# Design review: a minibinder for a plasmid stabilization protein

The target is a plasmid stabilization protein from Cyanophyceae.

Target sequence: MRRYIISVPALQDLQEIIDYFAQTNVETGDKFINKFDAWCQKLRSFPAIGKRYNGVYPGLRGVLIDEYIMFYRVTDDLVEIVRIVHGKRDLLSLFQ

Starting binder: SRRIRELFEQFRELQKEFHKQLDELEAALKSGKASPEEIKKLYKRLSEAQDELQKAFKEILEEMRKKLRKKQ

The predicted pose of the binder on its target:
Amino acid sequence: MRRYIISVPALQDLQEIIDYFAQTNVETGDKFINKFDAWCQKLRSFPAIGKRYNGVYPGLRGVLIDEYIMFYRVTDDLVEIVRIVHGKRDLLSLFQ
Amino acid sequence: SRRIRELFEQFRELQKEFHKQLDELEAALKSGKASPEEIKKLYKRLSEAQDELQKAFKEILEEMRKKLRKKQ
């Protein structure tokens, strides 16, 4: 089972998402944290489960959490959560 | 908040330490010259750095939950 880490940009993304839910729907925010944590654990065992986004960045994968995409990369020893962004965002500009 | 900013700063430093340990282990494995004892020691250091990083991450998640609860 691989280790996982979250990048600082992804952690900042998560904070922004939670700040939004704190102002709009606290229950949804709490469930989002639960879903996020559950996905991090699942990716340790099943790192290839996420959709490939090679057109955005080589080796990038993603899974959906509500309206957001949790982007991650996989190496031999590590899963790195790299960004968590709304699915309607311009993904190409995000990684430029 | 001040607490979350402090936790992010701590997380940044722990992330730097984790990547340092990962780089050292990968270099030792790639060289083919490290002893089994050195590889075991490097793996233990990486595991310890990961544990500290995970603790800091969990603290940040808990502060985020507290922030949600304050808005009720």
């Amino acid at each position: 089972m691989r280790r996982y880490i979250i990048s600082v940009p992804a952690l900042q993304d998560l904070q922004e998402i939670i700040d939004y839910f704190a102002q709009t729907n606290v229950e949804t925010g709490d469930k989002f944290i639960n879903k996020f944590d559950a996905w991090c654990q699942k990716l340790r065992s099943f790192p290839a489960i996420g959709k490939r986004y090679n057109g955005v960045y080589p080796g990038l994968r993603g899974v959906l959490i509500d309206e957001y995409i949790m982007f991650y990369r996989v190496t031999d020893d590590l899963v790195e959560i790299v960004r968590i962004v709304h699915g309607k965002r311009d993904l190409l500009s995000l990684f430029q | 908040s001040r607490r979350i900013r402090e936790l992010f700063e701590q997380f940044r430093e722990l992330q730097k330490e984790f990547h340092k340990q990962l780089d050292e282990l990968e270099a030792a494995l790639k060289s083919g010259k490290a002893s089994p004892e050195e590889i075991k020691k490097l793996y233990k250091r990486l595991s310890e750095a990961q544990d500290e990083l995970q603790k800091a991450f969990k603290e940040i998640l808990e502060e985020m939950r507290k922030k949600l609860r304050k808005k009720q």

Every structure and binding outcome here is computed, and none has been measured.

## The binder's first helix and the region around target Val8 and Leu11

The first variant swaps binder Phe8 to Ile. The phenylalanine lies against target Leu11, Gln12 and Gln15. Computed binding holds steady, and the starting design remains the running best. Isoleucine only grazes target Val8 and Gln15, but binder Ile4 now meets that glutamine, which may offset the loss of the ring.

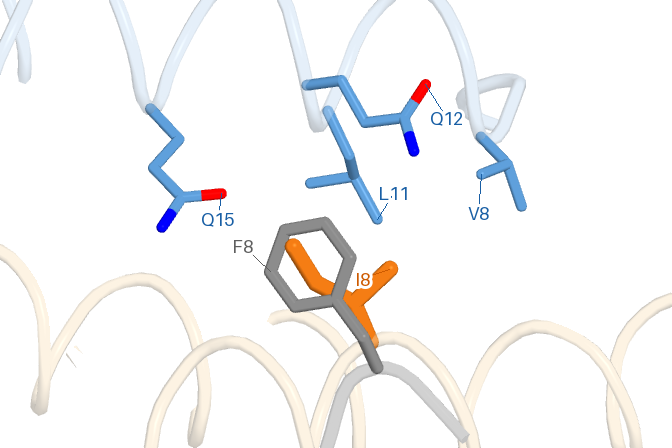
Binder Phe8 to Ile, with the old side chain in gray, the new one in orange, and target Val8, Leu11, Gln12 and Gln15 in blue. The close-ups each come from a single predicted structure, whose polar contacts are dashed; only those that persist from model to model count as bonds in the text.

Further along the helix, binder Gln15 to Glu changes a residue that lightly brushes the target from Ile5 through Val8. Computed binding goes up, and this variant becomes the running best. Glutamate rests against target Val8 and hydrogen-bonds to its backbone. A carboxylate is a strong acceptor for a backbone NH, which probably outweighs the like charge of nearby target Glu80.

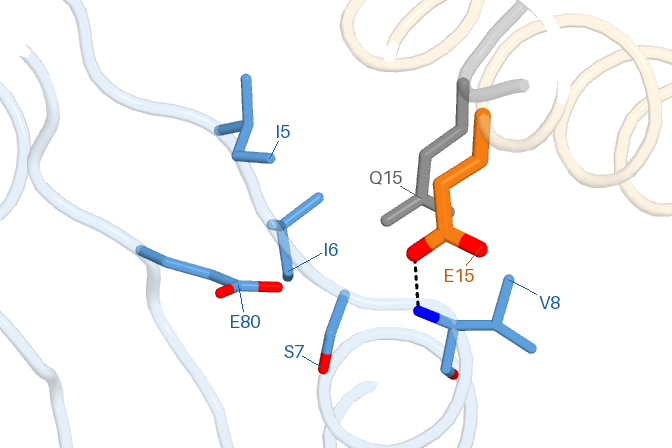
Binder Gln15 to Glu, beside target Ile5, Ile6, Ser7, Val8 and Glu80.

## Along the binder's second helix

Binder Ile60 to Val shortens a side chain that touches target Leu11. The variant scores level with the running best and is set aside. Valine still reaches the leucine, so the extra carbon of isoleucine seems to add little.

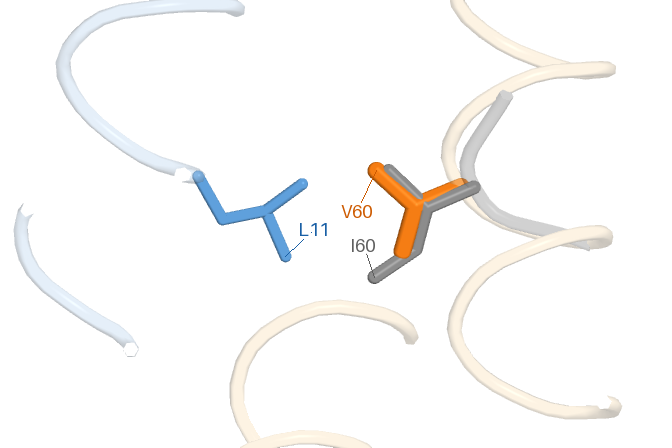
Binder Ile60 to Val, next to target Leu11.

Binder Leu46, which just skims target Arg3, is swapped to Asn. Computed binding hardly moves, so leucine stays. Asparagine makes no lasting contact with the target. Elsewhere, binder Asp51 forms a salt bridge with target Arg3 and binder Phe57 reaches target Leu14, while binder Gln50 loses its hydrogen bond to the backbone of target Tyr4. These shifts may cancel out.

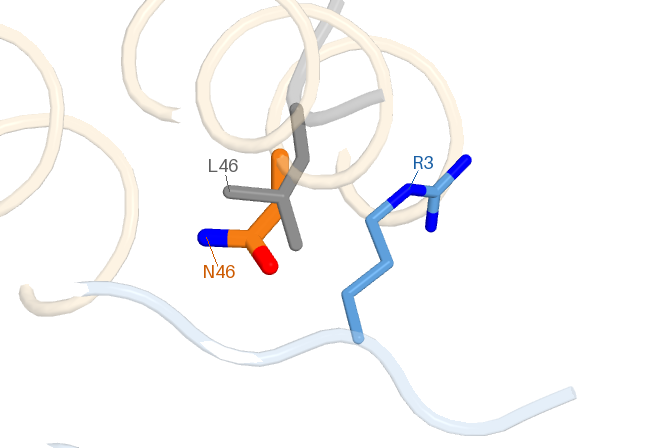
Binder Leu46 to Asn, near target Arg3.

At the end of the helix, binder Lys71 to Ala trims a long, charged side chain that leans on target Ala22. This variant scores above the running best and takes its place. Alanine keeps the same contact, and binder Leu68 loses touch with target Phe21, so the contacts do not explain the gain. Perhaps a helix-favoring methyl group suits this small nonpolar spot better than a flexible lysine with no salt bridge to the target.

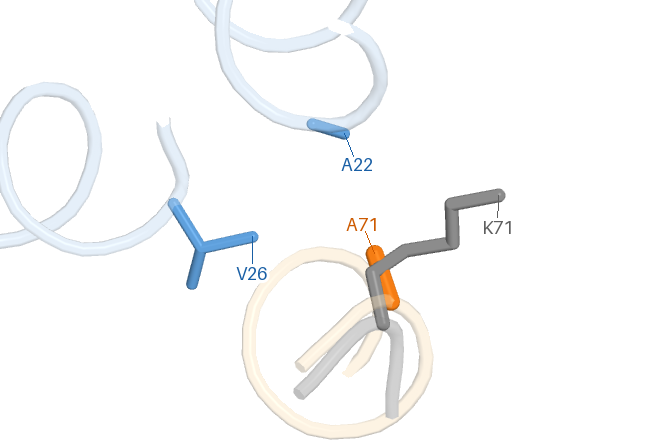
Binder Lys71 to Ala, with target Ala22 and Val26.

Binder Tyr43 to Phe removes the hydroxyl from a ring that has only a glancing contact with target Asp77. Computed binding is essentially unchanged, and the swap is dropped. The phenylalanine brushes target Arg3 instead, and both rings appear too peripheral to matter much.

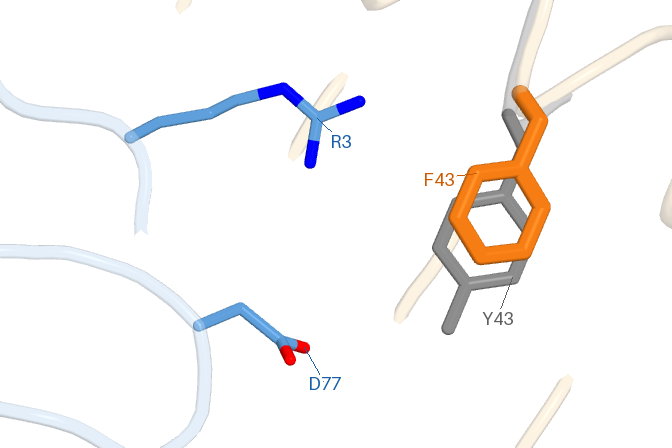
Binder Tyr43 to Phe, with target Arg3 and Asp77.

## The target's helical face and its borders

The next swap is binder Arg65 to Ala. The arginine forms a salt bridge with target Asp30, lies along Ile33 and hydrogen-bonds to Asn34. Computed binding goes down, so the running best keeps arginine. Alanine retains only a faint contact with target Ile33, and binder Glu15 also loses its hydrogen bond to the backbone of target Val8. The likely cost is the loss of a side chain that serves both polar and nonpolar neighbors, though the distant bond may contribute.

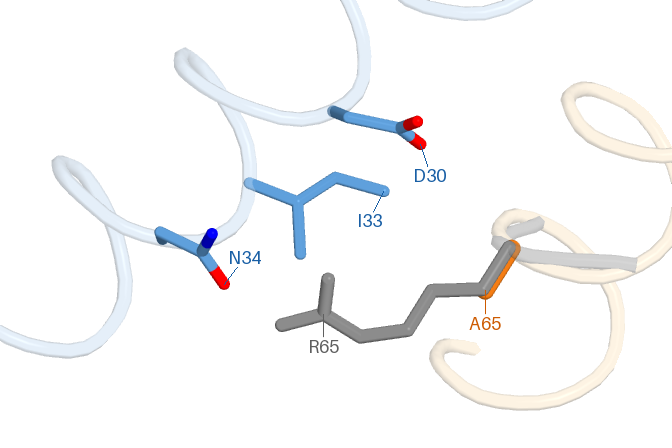
Binder Arg65 to Ala, facing target Asp30, Ile33 and Asn34.

Binder Met64, which nestles against target Leu14, Gln15 and Ile18, is swapped to Ile. The variant scores below the running best and is not kept. Isoleucine still meets target Gln15 and Ile18 but misses Leu14, and a salt bridge gained between binder Arg69 and target Asp30 does not make up the difference. Although similar to methionine in volume, isoleucine branches close to the backbone and probably cannot reach as deep.

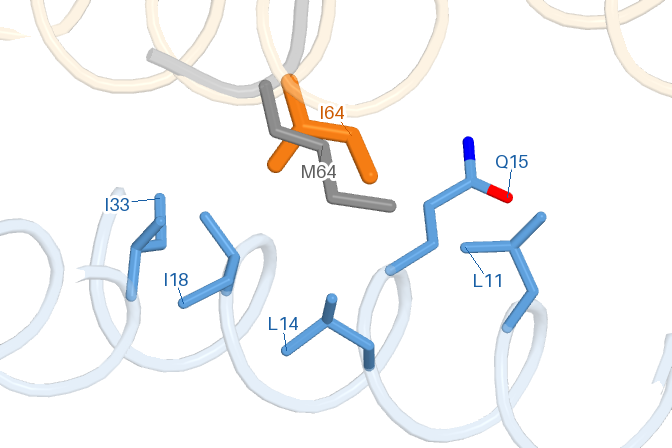
Binder Met64 to Ile, among target Leu11, Leu14, Gln15, Ile18 and Ile33.

Binder Met64 to Ala starts from the same methionine and its contacts with target Leu14, Gln15 and Ile18. Here computed binding goes down sharply, and methionine again stays. Alanine touches only target Ile18. A lone methyl group probably leaves a hollow where methionine covers hydrophobic surface, consistent with a larger loss than isoleucine causes.

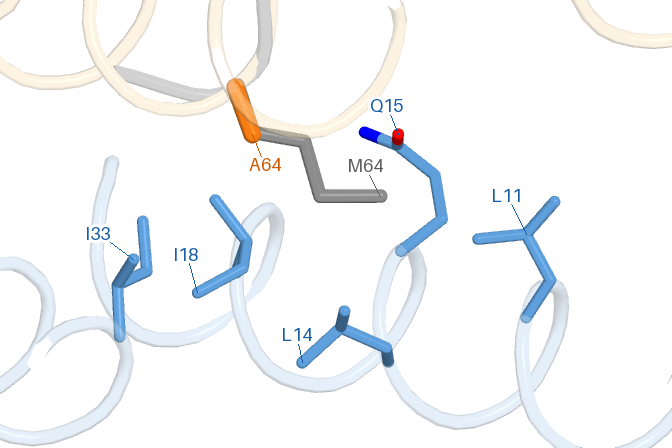
Binder Met64 to Ala, among target Leu11, Leu14, Gln15, Ile18 and Ile33.

Back on the first helix, binder Arg12 to Lys alters a residue resting on target Val8. The variant scores about the same as the running best, which stands. Lysine keeps the contact, suggesting that the valine meets the hydrocarbon stem both side chains share.

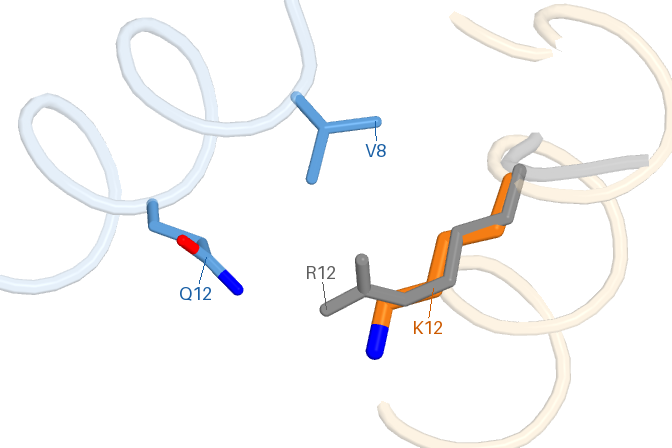
Binder Arg12 to Lys, with target Val8 and Gln12.

Binder Ala71 to Trp puts a large ring system where the alanine meets target Ala22. Computed binding goes down, and alanine is retained. Tryptophan finds no stable contact with the target. It may be too bulky to settle against this spot, which would fit with alanine also scoring above lysine.

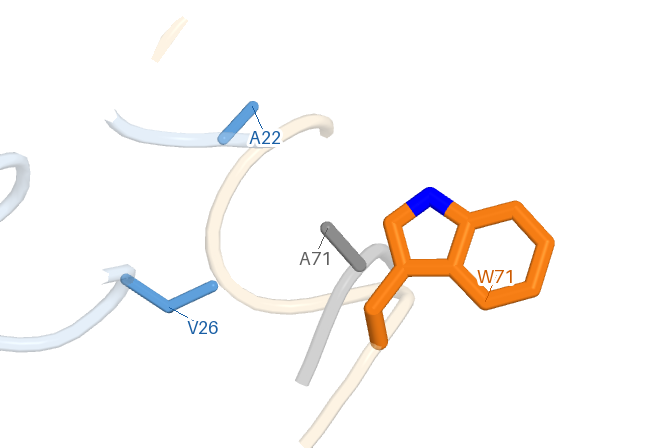
Binder Ala71 to Trp, with target Ala22 and Val26.

Binder Leu61 sits just within reach of target Leu14, Ile33 and Phe36, and the next variant swaps it to Met. There is no real change in computed binding, so leucine remains. Methionine makes firmer contact with target Leu14 and Phe36, while binder Arg65 trades its salt bridge with target Asp30 for one with Asp37. The closer fit brings no net gain, and the contacts do not show why.

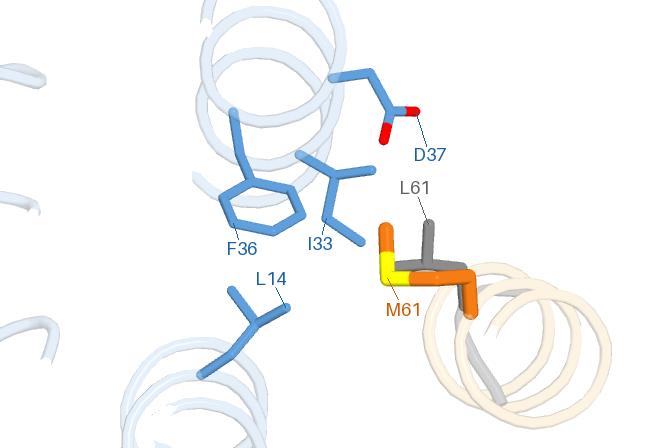
Binder Leu61 to Met, with target Leu14, Ile33, Phe36 and Asp37.

Binder Met64 to Phe offers an aromatic ring to the methionine's partners, target Leu14, Gln15 and Ile18. This variant scores on a par with the running best and is not carried forward. Phenylalanine keeps all of those contacts and adds target Leu11. Like methionine, and unlike isoleucine or alanine, it reaches target Leu14, so filling the site to that depth is probably what counts.

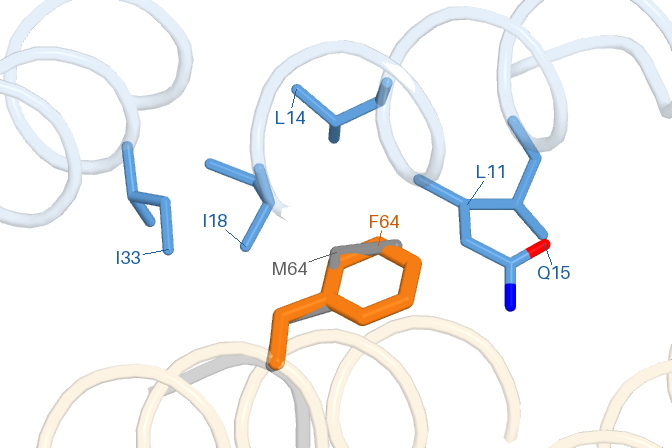
Binder Met64 to Phe, among target Leu11, Leu14, Gln15, Ile18 and Ile33.

Just past the second helix, binder Gln72 to Met changes the terminal residue, which touches target Val26. Computed binding stays where it is, as does the running best. Methionine makes the same contact, and a likely mobile chain end may gain little from being more hydrophobic.

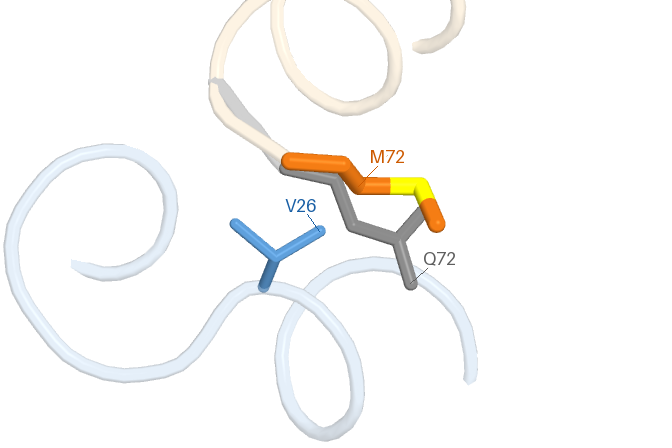
Binder Gln72 to Met, next to target Val26.

## The target's N-terminal strand

Binder Leu46 to Ser places a small polar residue where leucine skims target Arg3. The variant scores neither above nor below the running best, and leucine is kept. Serine, like asparagine, has no steady hold on the target, which suggests that this position contributes little to the interface.

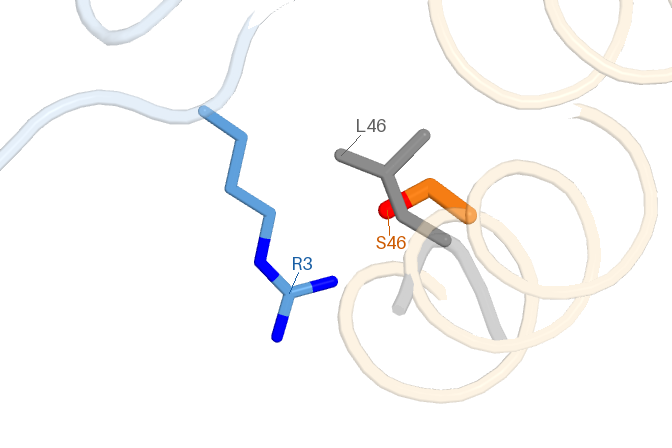
Binder Leu46 to Ser, near target Arg3.

Binder Gln50 to Tyr replaces a side chain that lies against target Arg3, hydrogen-bonds to it, and also bonds to the backbone of target Tyr4. Computed binding goes up, making this variant the running best. Tyrosine keeps the backbone bond and lies across both target Arg3 and Ile5. The hydrogen bond to Arg3 disappears, as does one from binder Gln54 to target Tyr4. The ring probably more than repays these losses by covering nonpolar surface on the strand while still offering it a polar partner.

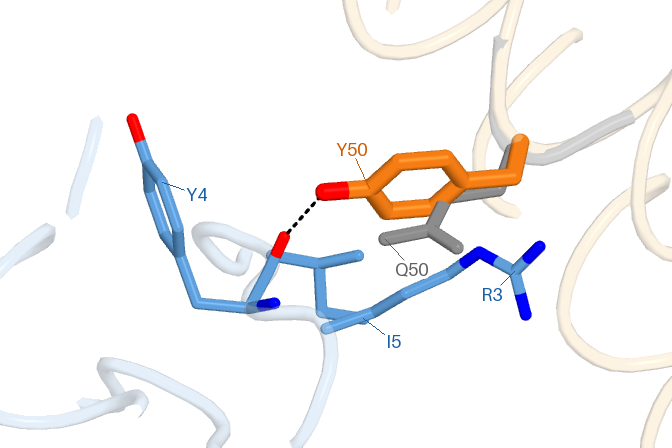
Binder Gln50 to Tyr, with target Arg3, Tyr4 and Ile5.

## The resulting complex

The best design overall carries Gln15 to Glu, Lys71 to Ala and Gln50 to Tyr. Its computed binding is far above that of the starting design, and its interface is predicted with confidence.

Final binder: SRRIRELFEQFRELEKEFHKQLDELEAALKSGKASPEEIKKLYKRLSEAYDELQKAFKEILEEMRKKLRKAQ

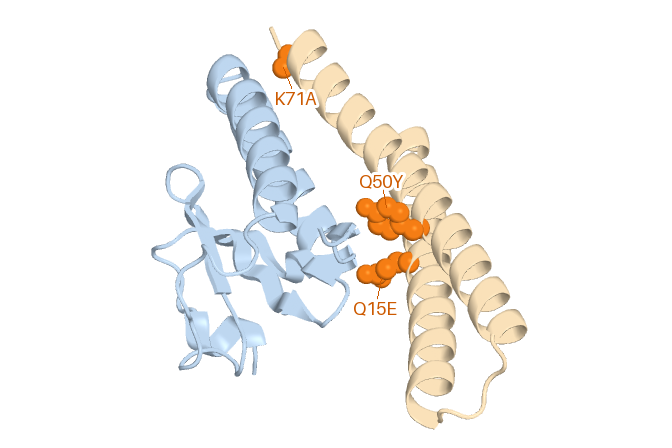
The whole final complex, with the target in pale blue, the binder in pale orange, and side chains that differ from the start as orange spheres.

## What this target wants from a binder

The predictions favor a long or aromatic hydrophobic side chain at binder position 64, either Met or Phe, that reaches target Leu14 as well as Gln15 and Ile18. Beside it, they favor Arg65, spanning target Asp30, Ile33 and Asn34. At the end of that helix, a compact Ala71 suits target Ala22.

Around the target's N-terminal strand, the predictions favor side chains that combine close contact with a hydrogen bond to the backbone. Binder Tyr50 covers target Arg3 and Ile5 while bonding to Tyr4, and binder Glu15 does both jobs at target Val8.

Other hydrophobic binder residues fill out the modelled interface: Phe11 against target Ile6, Val8 and Leu11; Phe18 against target Ile5 and Leu78; Phe57 against target Tyr4, Ile6, Leu11 and Phe36; and Leu68 against the target's surface from Ile18 to Asp30. Binder Lys67 adds a salt bridge to target Asp19. None of these is swapped here, so their importance is inferred from contacts alone.

Binder positions 8, 12, 43, 46, 60, 61 and 72 accept the swaps tried with little change in computed binding. The predictions argue against Ile and especially Ala at position 64, against cutting Arg65 back to Ala, and against the bulk of Trp or Lys at position 71.